Client: The target is an N-acetyltransferase domain-containing protein: MIIIKFKETDTEEIVSLFYETVHSVNLKDYSQEHLDIWAPKDEKEFKTKSWKKSLGQNITLVAKVNDKVVGFIDLTLNGHLDRLYVHKDYQGQGIASALVNSLESEAKKIKILEIDTEASITAKPFFERRGYKTVCLQTVERKGVKLTNYQMVKKIVL

The starting design is an 83-residue minibinder: QPLTPAEEQELEPARFQLAQIARKFFAALLDAITDGELAAKVRALEKEVFTAIALAENPRQYRRAEALFRRYQREYQHIIDQN

This is the structural model for those sequences.
């Protein structure tokens, strides 16, 4: 496994990874109705265009095994960890930890003092083990479905 | 000035909310700017604001970070409003 900077040509593989992981891995913690709001299957082309732009503007790192994208993470220049996903078939191999460690190293280089994120129920224990602390629980209702996430923060020591 | 217990419990959510509000503002502002020199200036102001938020360890420091953001918001809001 290697971790490298995002290239625009990675976008389609990243979006496919996101959809496959949400609709498989996150099914453990979320109903199918929640997942359909989180990753609407009929919006994939629109999401690919918008994510190409946002991933290109952010600090985005990609984990690859044999030239296959197996995970990605991104950070806005103002310290918001926006996305973290690991391929459904590569779970439990330390890829998420490696991505977070590399992202935090990049944050130090540009003197970001603090990272905040909105973690899924699935990801909350992972972030807690990495020293992120829960600030608030947030529940949003969309189309009659309640979406829960955890607002979390970690101070970055330079 | 020492913190009350309630102020300590509320500081972190307040800092998080200010960061969210500031993030939305600077994203909209940078989307509206086409001049590279102005964009670079705004990114420096953004970094100043987020540094102030990150370093705020008490309500006085939080209020200073908030005041700094609100000053820049008032100064640059017209650029967003033109779009």
């Amino acid at each position: 496994m290697i971790i490298i900077k995002f290239k625009e040509t990675d976008t389609e593989e990243i979006v496919s990874l996101f959809y496959e992981t949400v609709h498989s891995v996150n099914l453990k913690d979320y109903s199918q109705e929640h997942l359909d709001i989180w990753a609407p299957k009929d919006e994939k082309e629109f999401k690919t265009k918008s994510w190409k732009k946002s991933l290109g503007q952010n600090i985005t790192l990609v984990a690859k095994v044999n030239d296959k994208v197996v995970g990605f993470i991104d950070l806005t220049l103002n310290g918001h960890l926006d996305r973290l996903y690991v391929h459904k078939d590569y779970q439990g191999q330390g890829i998420a930890s490696a991505l977070v460690n590399s992202l935090e190293s990049e944050a130090k280089k540009i003197k970001i003092l603090e990272i905040d994120t909105e973690a899924s129920i699935t990801a909350k224990p992972f972030f807690e083990r990495r020293g992120y602390k829960t600030v608030c629980l947030q529940t949003v209702e969309r189309k009659g479905v309640k979406l829960t996430n955890y607002q979390m923060v970690k101070k970055i020591v330079l | 000035q020492p913190l009350t217990p309630a102020e300590e419990q509320e500081l972190e959510p307040a800092r998080f909310q200010l960061a969210q509000i500031a993030r939305k503002f600077f994203a909209a502002l940078l989307d509206a700017i086409t001049d590279g020199e102005l964009a670079a200036k705004v990114r420096a102001l953004e970094k100043e604001v987020f540094t102030a938020i990150a370093l705020a360890e008490n309500p006085r420091q939080y209020r200073r970070a908030e005041a700094l953001f609100r000053r820049y918001q008032r100064e640059y809001q017209h650029i967003i409003d033109q779009n």

How does it sit on the target?

Consultant: All the structures and binding effects here are predictions, with no measurements behind them. Two binder helices form the interface. On helix 1, Phe16 rests against the target's strand residues Asp116, Glu118, Gln151 and Val153, while Glu12 and Pro13 touch Val135. Binder Arg15 and Arg23 form salt bridges with Glu114 and Asp116 respectively, and Gln20 hydrogen-bonds to Glu118.

On helix 2, Glu46 and Phe50 meet the target's loop residue Asn78, and Lys47 hydrogen-bonds to the backbone of Ile110 and Lys111. Binder Ala54 and Leu55 lie against Leu113.

Client: What happens with Phe16 to Leu and Phe50 to Asn in the binder?

Consultant: Predicted binding is much weaker, and the variant has no reliable pose. Phe16 covers four target strand residues, and Phe50 leans on Asn78. The smaller replacements probably cannot supply the same packing, but the two substitutions' effects cannot be separated.

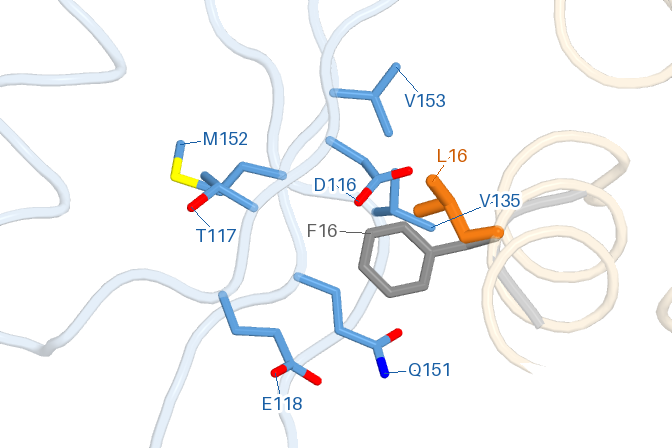
Phe16 to Leu, overlaid on the earlier pose near target Asp116, Glu118, Gln151 and Val153, with the old side chain gray, the new one orange and target residues blue. These views use one predicted model apiece and draw its polar contacts as dashes; the text counts only contacts that most of the models share.

Client: What about Gln20 to His with Thr51 to Leu?

Consultant: The pair is predicted to destabilize the complex. His20 loses glutamine's hydrogen bond to target Glu118 and finds no lasting partner. On helix 2, Leu51 packs against target Leu113, which threonine only grazes, but binder Lys47 loses both backbone hydrogen bonds. The losses may outweigh the added packing.

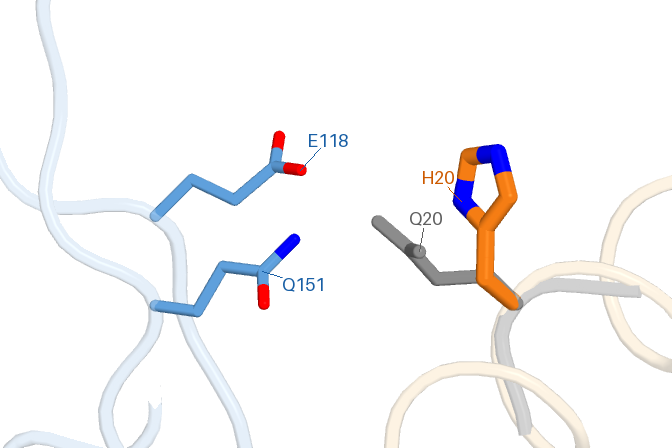
Gln20 to His, with target Glu118 and Gln151.

Client: And Glu12 to Thr?

Consultant: Predicted binding is far weaker. Both side chains rest on target Val135. Elsewhere, binder Gln20 gains a hydrogen bond to Gln151, while Lys47 loses its bond to the Lys111 backbone. These small shifts do not explain so large a drop.

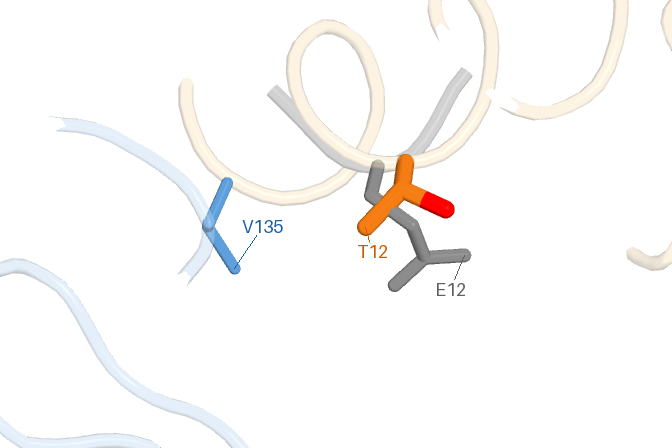
Glu12 to Thr, beside target Val135.

Client: How does Glu46 to Arg fare?

Consultant: It is predicted to destabilize the complex severely, leaving the binder's placement uncertain. Glu46 touches and hydrogen-bonds to target Asn78. Arginine is longer, oppositely charged and a donor rather than an acceptor, so it probably cannot take over that role.

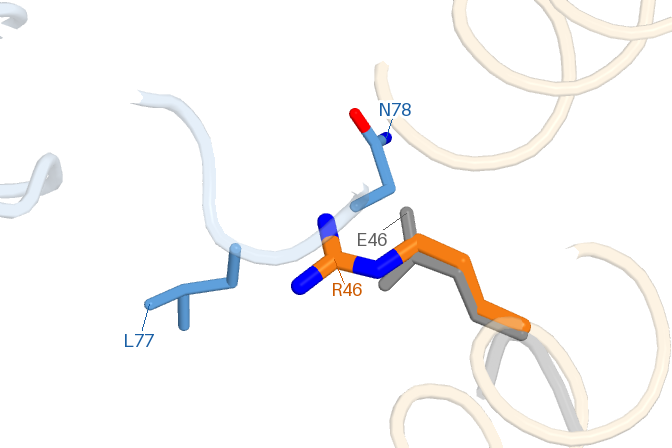
Glu46 to Arg, overlaid on the earlier pose near target Leu77 and Asn78.

Client: What does Arg15 to His do?

Consultant: Predicted binding is again much weaker, with no dependable pose. Arg15 pairs with target Glu114, despite lying near the positive Lys155. Histidine is shorter and mostly neutral, so it may lack the reach and charge that suit this spot.

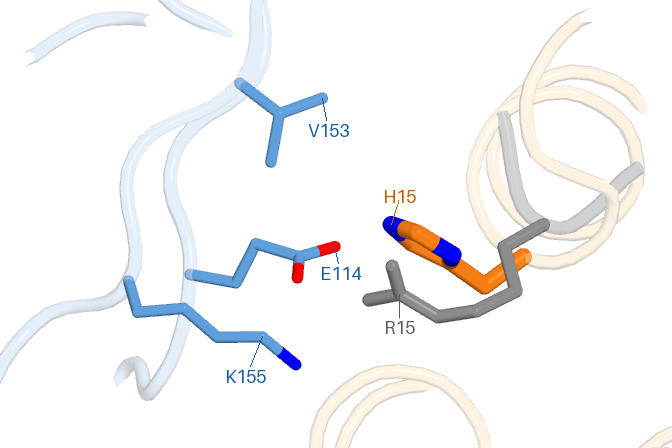
Arg15 to His, overlaid on the earlier pose near target Glu114, Val153 and Lys155.

Client: And Gln20 to Asn together with Leu55 to Tyr?

Consultant: This variant is predicted to destabilize the complex greatly, so the starting design remains the incumbent. Asn20, one carbon shorter, loses the hydrogen bond and only brushes target Glu118 and Gln151. Tyr55 keeps leucine's contact with Leu113. Either lost reach or added bulk could be responsible.

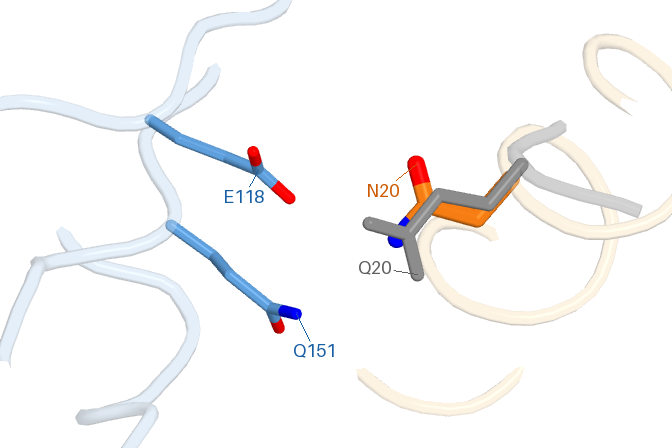
Gln20 to Asn, with target Glu118 and Gln151.

Client: What about Thr51 to Asp?

Consultant: Predicted binding is stronger, and this variant becomes the incumbent. Asp51 makes fuller contact with target Leu113 than threonine does, although binder Lys47 loses its bond to the Ile110 backbone. Leucine also makes that contact in a weaker pair, so packing may not be the whole reason. The negative charge might suit nearby target Lys111, but no salt bridge appears.

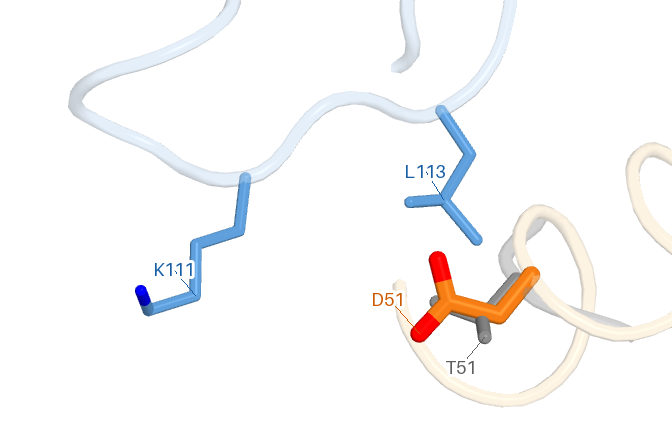
Thr51 to Asp, with target Lys111 and Leu113.

Client: How does Gln20 to Arg compare with that incumbent?

Consultant: It is predicted to stabilize the complex and is kept alongside Asp51. The hydrogen bond to target Glu118 becomes a salt bridge, and Arg20 also hydrogen-bonds to Gln138. A long, positive side chain seems well matched to this acidic strand.

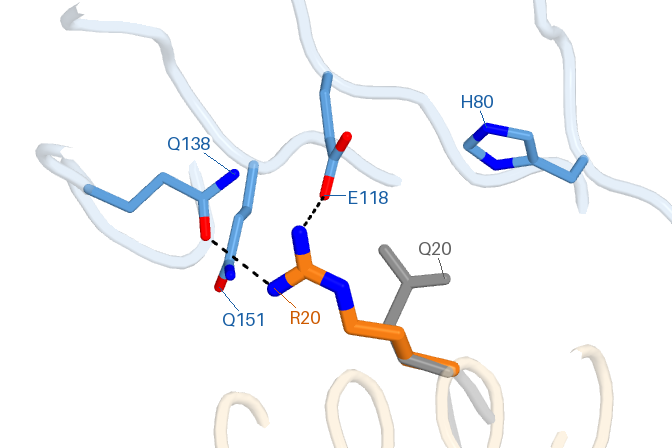
Gln20 to Arg, with target His80, Glu118, Gln138 and Gln151.

Client: What happens with Pro13 to Lys and Ala19 to Lys?

Consultant: Predicted binding is stronger, and both join the incumbent. Where Ala19 hardly reaches target Asp116, Lys19 forms salt bridges with both Glu114 and Asp116. Position 13 shifts its contact from target Val135 to Cys136, and binder Glu12 no longer sits close to the like-charged Glu114. The new bridges are a plausible cause, though replacing proline may also steady helix 1. Neither substitution is tested alone.

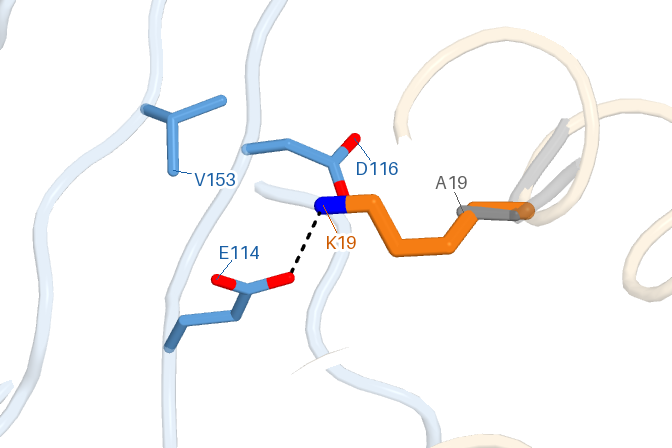
Ala19 to Lys, with target Glu114, Asp116 and Val153.

Client: And Arg20 to Gln, combined with Tyr62 to Phe?

Consultant: Predicted binding is about the same, so the incumbent stays. Gln20 returns to a hydrogen bond with target Glu118 and loses Gln138, while binder Phe16 slips off Glu118. Position 62, on helix 3, has no persistent target contact either way. Perhaps Arg20 matters less once Lys19 is present, or Phe62 compensates indirectly.

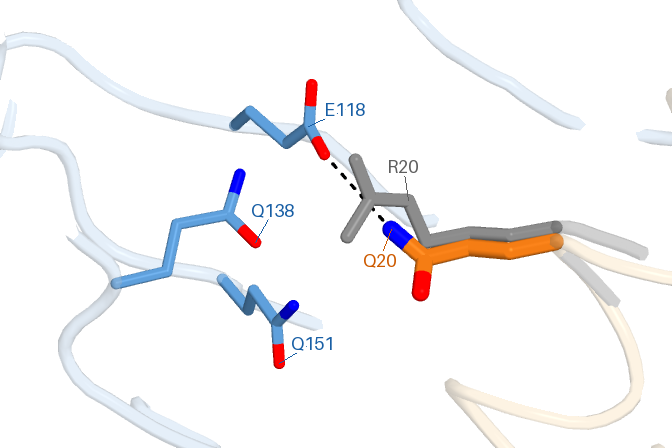
Arg20 to Gln, with target Glu118, Gln138 and Gln151.

Client: What does Lys19 to Arg do?

Consultant: It leaves predicted binding essentially unchanged, and lysine stays. Arg19 keeps both salt bridges and adds hydrogen bonds to the backbone of target Asn78 and Glu114. However, binder Glu12 again approaches Glu114, and Phe16 loses contact with Glu118. The shared positive charge appears to be what counts.

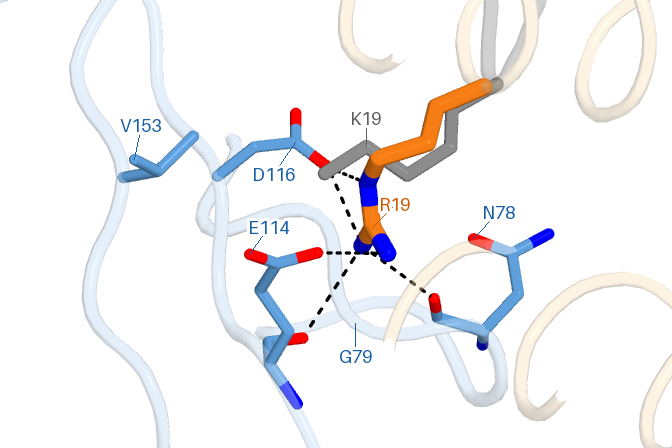
Lys19 to Arg, with target Asn78, Glu114 and Asp116.

Client: How about Ala54 to Thr?

Consultant: The predicted stability of the complex is similar, and the substitution is not kept. Ala54 lies against target Leu113 and Glu114, its backbone hydrogen-bonding to Lys155. Threonine retains only the Glu114 contact. The salt bridges from binder Arg15 to Glu114 and from Lys19 to Asp116 disappear, perhaps offset by a new one between binder Asp31 and target Lys53.

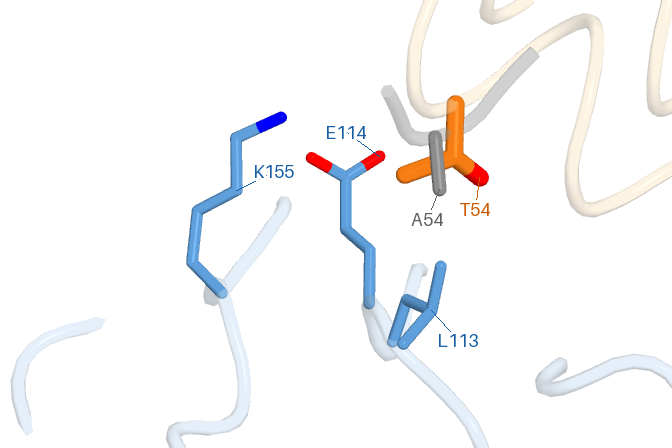
Ala54 to Thr, with target Leu113, Glu114 and Lys155.

Client: And Glu48 to Gln?

Consultant: Predicted binding holds level, so the incumbent stands. Neither side chain at this helix 2 position consistently touches the target, which probably explains why removing the charge matters little.

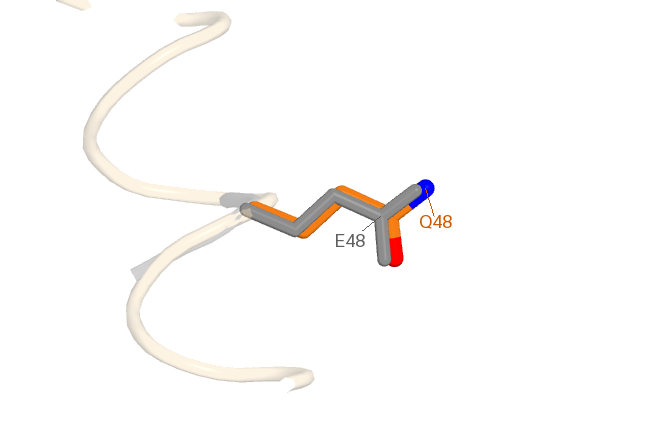
Glu48 to Gln, with no target residue near enough to draw.

Client: What about Ala54 to Arg?

Consultant: This substitution is predicted to destabilize the complex, and alanine stays. Arg54 touches only target Leu113, giving up Glu114 and Lys155. Binder Asp31 gains the bridge to Lys53, but Glu12 leaves target Val135, and Arg20 and Lys47 lose their hydrogen bonds to Gln138 and Lys111. Such scattered losses suggest that the large side chain shifts the whole binder.

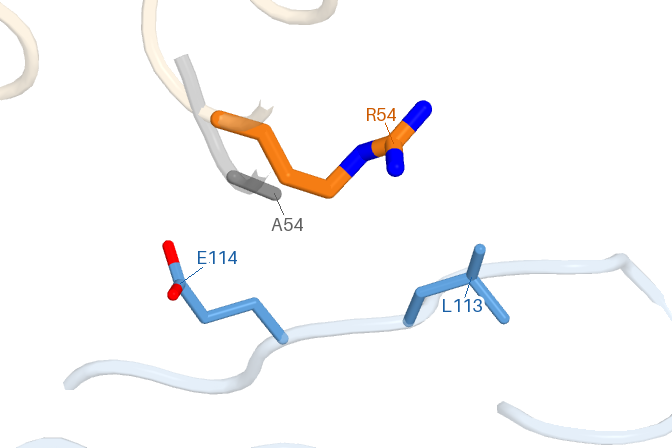
Ala54 to Arg, with target Leu113 and Glu114.

Client: How does Gln9 to Ile fare?

Consultant: There is no appreciable change in predicted binding, and glutamine is retained. On helix 1, Gln9 hydrogen-bonds to the backbone of target Val135, whereas isoleucine makes no lasting contact. That bond seems dispensable.

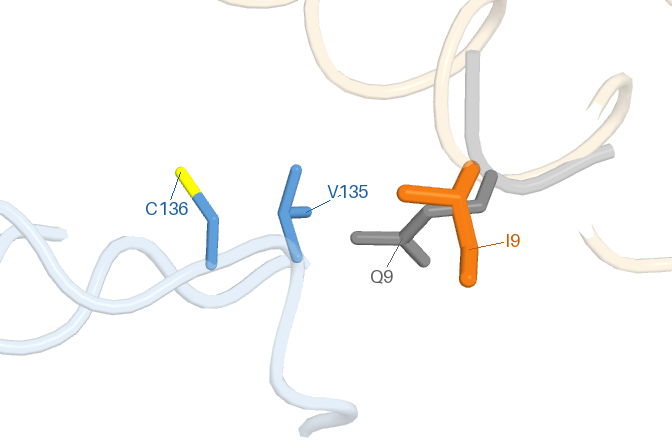
Gln9 to Ile, with target Val135 and Cys136.

Client: Which design is best overall?

Consultant: The incumbent, carrying Pro13 to Lys, Ala19 to Lys, Gln20 to Arg and Thr51 to Asp. Its predicted binding is much stronger than the starting design's, and its interface is modelled with confidence.

Its sequence is: QPLTPAEEQELEKARFQLKRIARKFFAALLDAITDGELAAKVRALEKEVFDAIALAENPRQYRRAEALFRRYQREYQHIIDQN

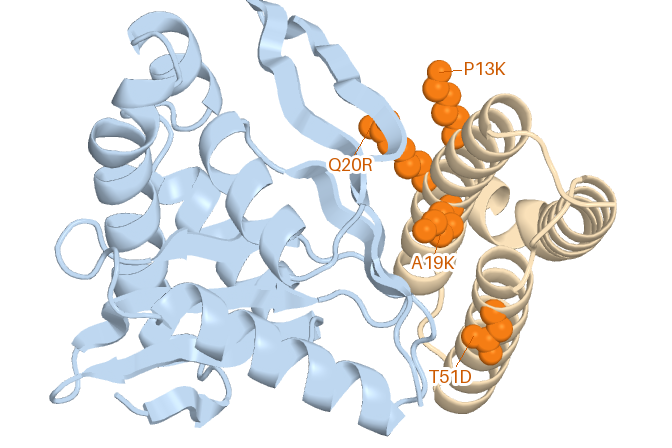
The whole final complex, with the target pale blue, the binder pale orange and side chains that differ from the start as orange spheres.

Client: So what does this target want from a binder?

Consultant: The predictions favor long, positive side chains along helix 1, at positions 15, 19, 20 and 23, facing the target's acidic Glu114, Asp116 and Glu118. Lysine or arginine serves at 19, and glutamine may suffice at 20 once 19 is charged. They also favor keeping binder Glu12 against Val135, Glu46 against Asn78, and the aromatic Phe16 and Phe50, although those two are only tested together. Beside target Leu113, they favor aspartate at 51 and a small residue at 54.

Binder positions 9 and 48 appear tolerant. The predictions argue against histidine at 15, threonine at 12 and arginine at 46 or 54. Less certainly, because the evidence comes from paired substitutions, they also discourage side chains at 20 that fail to bond with target Glu118.